Researcher: The target is L-threonylcarbamoyladenylate synthase from an unclassified Candidatus Kentron: MIVSSLPVAGESPKTIDFASKVIREGGFVIIPTDTTYAIAADATNEQAVRAVIGLKGRSASKAMSIIVSGYDEIERYADPNDRTRRIIRSLLPGPVTLLLPVNQDCTSLVCADKTVGIRIPKSEFCTALAKQTGVPLTATSANASGQPDTYILRDAIEQLGALGTQIAFAVDGGELPLHRPSTIIDLCGDESGYDRPRIVREGALSMEELMKKIDEC

The starting nanobody is: EVQLVESGGGLVQPGGSLRLSCAASGRTFRTFISGWYRQAPGKGRELVAGISKDSDFTGYADSVKGRFTISRDNAKNTLYLQMNSLRPEDTAVYYCAFFGLPRPGNDGIPTTYWGQGTLVTVSS

With each chain numbered sequentially, how does it sit?

Modeller: These structures and binding outcomes are all computed, not measured. Binder Ile33 and Phe57 share a hydrophobic patch formed by target Ile2, Phe18 and Phe169. CDR3 spans target Glu25, Gln47 and Thr165, while the framework meets target Met1.

Researcher: What does G108Q do in CDR3?

Modeller: Predicted affinity holds level, so the starting design remains the parent. The glycine grazes target Gln47 and Ala51, and glutamine finds no lasting partner.

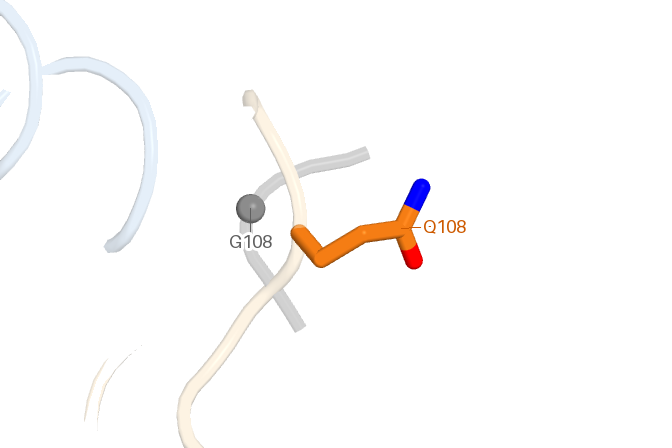
G108Q, with old side chains gray, new ones orange and target residues blue, though none is near enough here. These views use one predicted model apiece and draw its polar contacts as dashes; the description keeps to bonds found in a majority of the models.

Researcher: And P102L+D107E, in the same loop?

Modeller: The mutant ties with the parent in silico and is dropped. Leucine loses the proline's packing on target Gly26, Phe28, Gln47 and Ala51. A backbone hydrogen bond from binder Glu107 to target Gln47 may compensate.

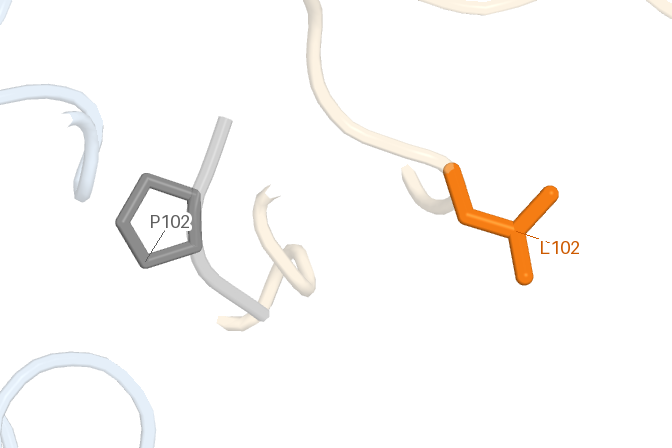
P102L, with no target residue nearby.

Researcher: What about I51L+F99R?

Modeller: It is predicted to bind worse. In the parent, CDR2's Ile51 skims target Ile2, and CDR3's Phe99 rests against target Thr165, Gln166 and Ala168. The mutant cannot be placed reliably, and neither substitution can be blamed alone.

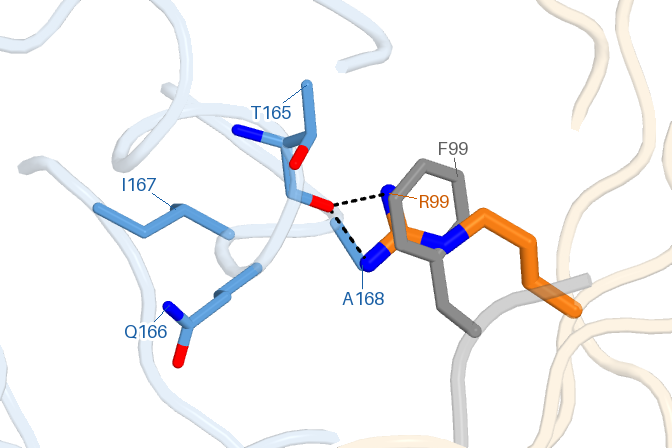
F99R beside target Thr165, Gln166, Ile167 and Ala168.

Researcher: And I51F alone?

Modeller: Predicted affinity falls. The isoleucine hardly reaches the target and the mutant's pose is uncertain, so contacts offer no explanation.

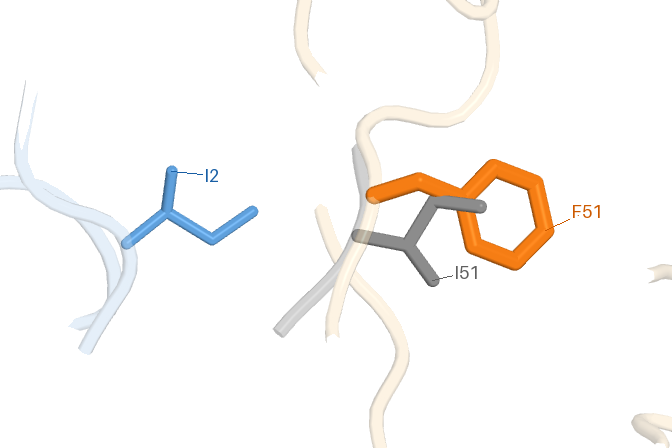
I51F beside target Ile2.

Researcher: How does F32P fare in CDR1?

Modeller: Predicted binding is about unchanged, and the parent stays. The ring's packing on target Val22 gives way to glancing contact with Phe18 and Glu25, suggesting that packing is dispensable.

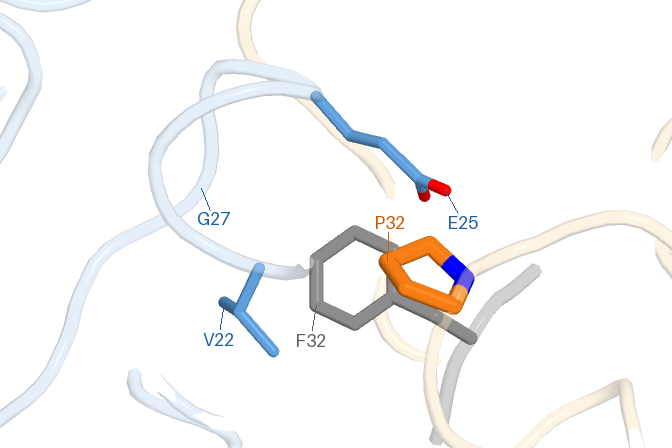
F32P near target Val22, Glu25 and Gly27.

Researcher: What about P104D in CDR3?

Modeller: It is predicted to bind better and becomes the parent. Proline lies against target Gln47, whereas aspartate has no stable contact. Binder Thr112 gains a hydrogen bond to target Thr165's backbone, but packing is lost elsewhere, so the cause is unclear.

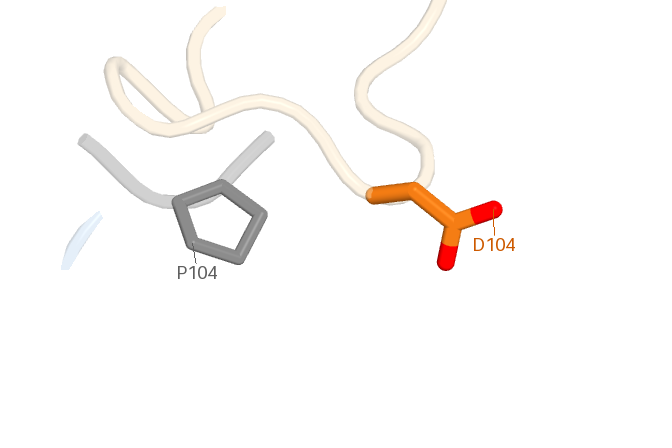
P104D, with no target residue nearby.

Researcher: And L101I+T112K, both in CDR3?

Modeller: Predicted affinity falls sharply, and no dependable pose emerges. The parent's Leu101 touches target Glu25, and its Thr112 makes that new hydrogen bond. Disturbing either could be responsible.

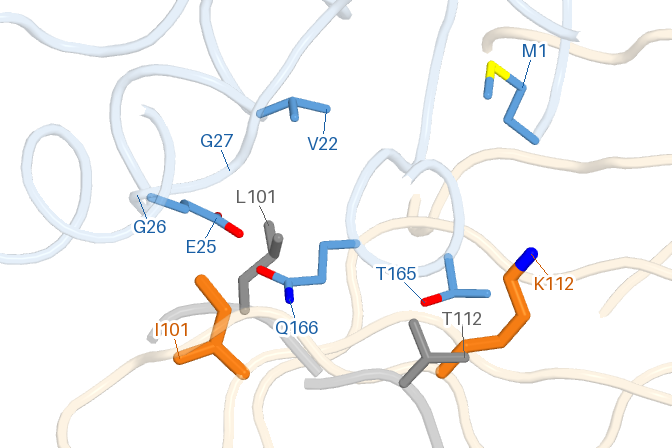
L101I+T112K near target Met1, Glu25, Thr165 and Gln166.

Researcher: What does L101F do?

Modeller: It underperforms in silico. The ring keeps leucine's contact with target Glu25 and adds Gly26, but binder Pro102 loses that glycine and binder Leu47 leaves target Met1. Extra nonpolar bulk may suit this acidic spot poorly.

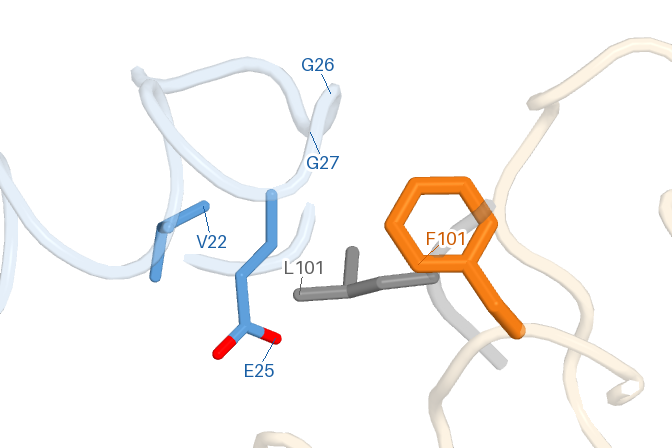
L101F beside target Val22, Glu25, Gly26 and Gly27.

Researcher: And L101K?

Modeller: Predicted affinity rises, making this the parent. Where leucine only leaned on target Glu25, lysine forms a salt bridge with it and hydrogen-bonds to its backbone. Matching the charge probably helps. Binder Asp56 also gains a salt bridge to target Lys14.

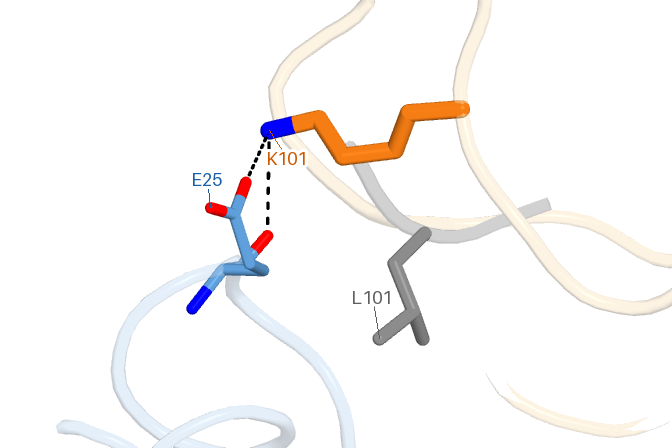
L101K beside target Glu25.

Researcher: What happens with F57S in CDR2?

Modeller: It is predicted to bind far worse. Phenylalanine covers target Ser4, Lys14, Thr15, Phe18 and Phe169. With serine, the nanobody sits differently, the new residue hydrogen-bonding to target Glu202. The ring appears to anchor the original pose.

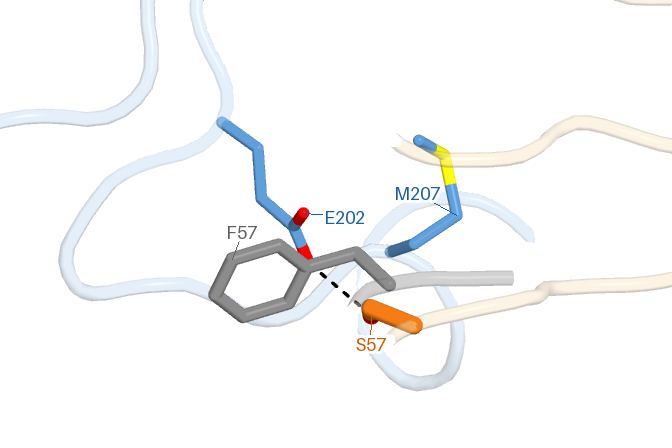
F57S near target Glu202 and Met207.

Researcher: And I33W in CDR1?

Modeller: This mutant underperforms badly in silico. Tryptophan retains target Ile2 and Ala168, adding Met1 and a hydrogen bond to Ala168's backbone, but loses isoleucine's contacts with Phe18 and Phe169. It may be too large to nestle against those rings.

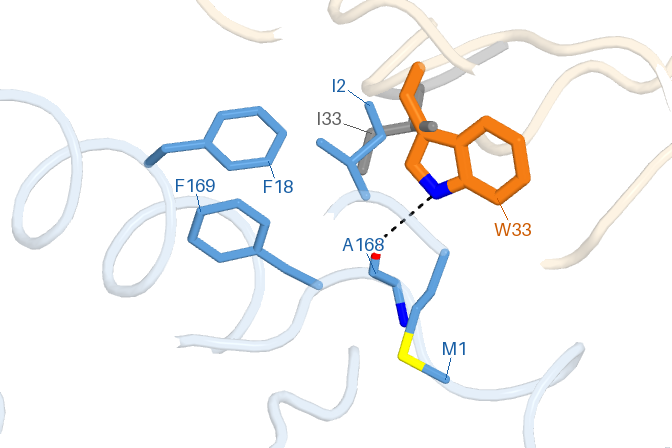
I33W among target Met1, Ile2, Phe18, Ala168 and Phe169.

Researcher: What about F99Y+P110L in CDR3?

Modeller: The pair outperforms the parent in silico and is carried forward. Tyrosine keeps phenylalanine's contact with target Ala168 and adds hydrogen bonds to the backbones of Met1 and Thr165. Leucine, like proline, lies along target Glu25, Gly26 and Gly27, but adds a backbone-to-backbone hydrogen bond with Gly26, plausibly through the amide hydrogen proline lacks. Either substitution, or both, could account for the gain.

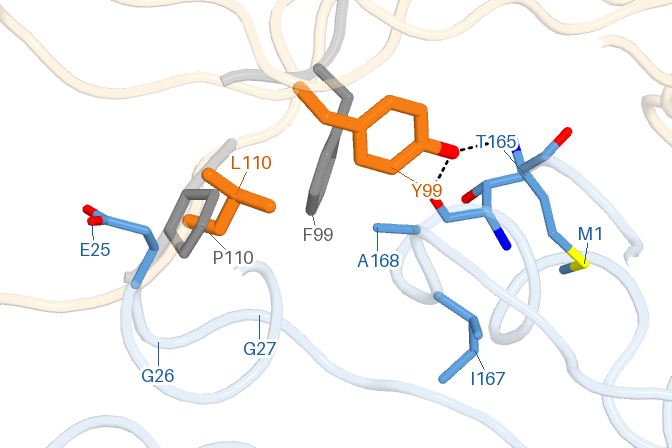
F99Y+P110L near target Met1, Glu25, Gly26, Thr165 and Ala168.

Researcher: And L110N?

Modeller: Predicted affinity drops. Asparagine merely brushes target Gln166, giving up leucine's packing and its bond to target Gly26. A nonpolar side chain may help hold the two backbones together.

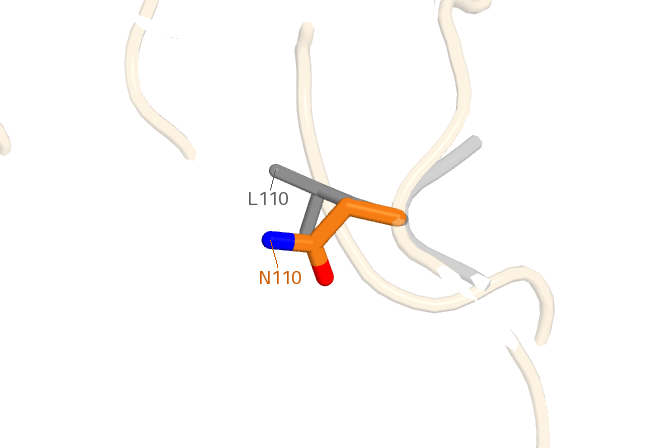
L110N, with no target residue nearby.

Researcher: How does S52G+G59T fare in CDR2?

Modeller: It is predicted to bind much worse. Removing the serine loosens contact with target Phe18. Threonine, replacing a glycine that skims target Ile2, reaches Pro7 and hydrogen-bonds to Val8's backbone. The pose shifts, though which substitution drives that is unresolved.

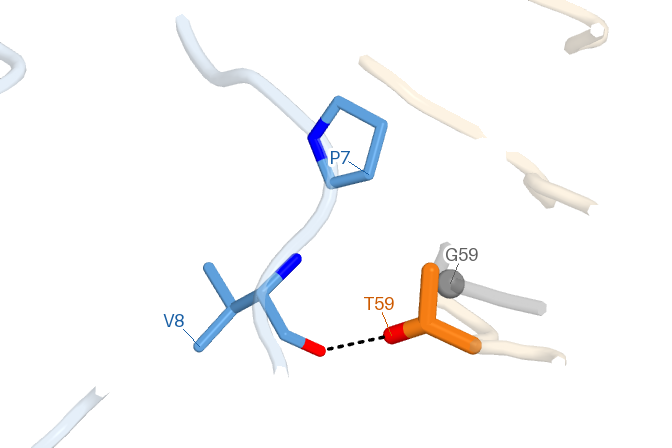
G59T beside target Pro7 and Val8.

Researcher: What about F32L+F57I?

Modeller: It underperforms the parent in silico. Binder Leu32 adds target Lys21 and Val22 to the existing Glu25 contact, while binder Ile57 keeps only Phe18 and Phe169 from the ring's broad footprint. That shrinkage is a plausible cause, but the pair cannot be separated.

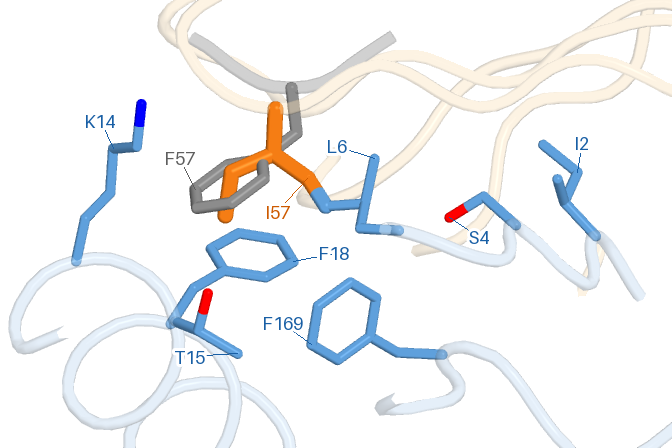
F57I near target Ile2, Ser4, Lys14, Thr15, Phe18 and Phe169.

Researcher: And G59Y?

Modeller: Predicted affinity scarcely moves, so the parent stands. Tyrosine settles against target Ile2, which glycine only grazes, but binder Phe57 loses that contact and binder Tyr37 loses its bond to target Met1. Gains and losses may cancel.

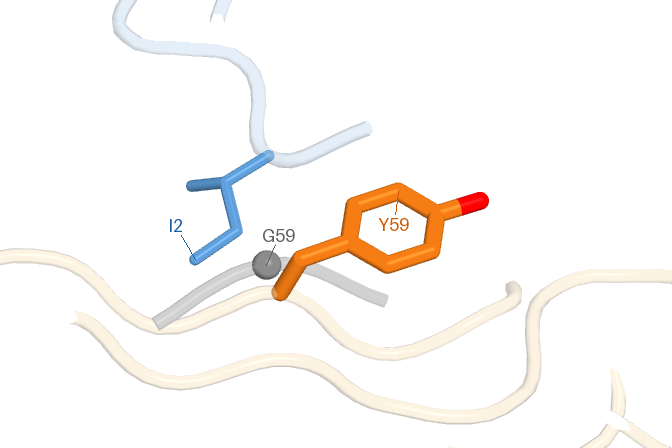
G59Y beside target Ile2.

Researcher: What does I51L+D107Y do?

Modeller: It matches the parent in silico and is not kept. Both positions stay peripheral: binder residue 51 still skims target Ile2, and 107 trades faint contact with target Asn45 for Gln47. Tolerance of I51L here points toward F99R in the earlier pair, although the parent differs.

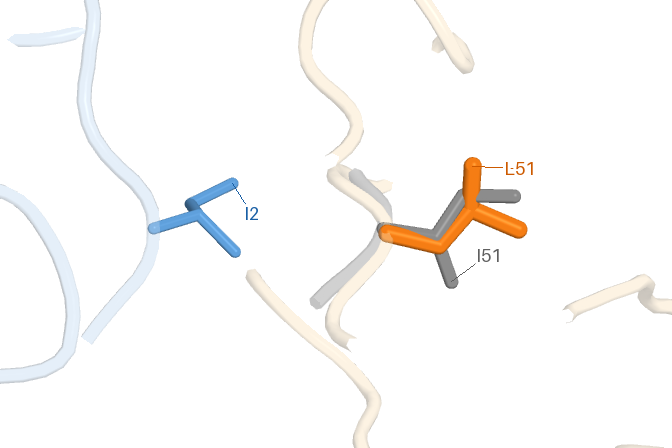
I51L beside target Ile2.

Researcher: Which design is best overall?

Modeller: The one carrying F99Y+L101K+P104D+P110L, which is predicted to bind far better than the start and has a confidently modelled interface.

Its sequence is: EVQLVESGGGLVQPGGSLRLSCAASGRTFRTFISGWYRQAPGKGRELVAGISKDSDFTGYADSVKGRFTISRDNAKNTLYLQMNSLRPEDTAVYYCAFYGKPRDGNDGILTTYWGQGTLVTVSS

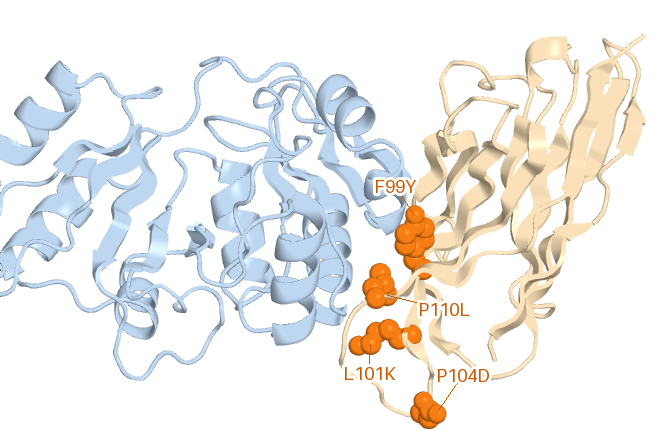
The final complex, with the target pale blue, the binder pale orange and substituted side chains as orange spheres.

Researcher: So what does this target want from a binder?

Modeller: The predictions favor a hydrophobic anchor on the patch around target Ile2, Phe18 and Phe169, with an aromatic ring at binder position 57 and a compact aliphatic side chain at 33. In CDR3, they favor lysine at 101 to pair with target Glu25, and tyrosine at 99 together with leucine at 110 to combine packing with hydrogen bonds to the target's backbone. Aspartate at 104 is also preferred, without a clear structural reason.

They argue against shrinking binder residue 57 to serine, putting bulky aromatics at 33, 51 or 101, using asparagine at 110, or combining S52G with G59T. New contacts alone do not ensure higher predicted affinity, particularly when they come at the anchor's expense.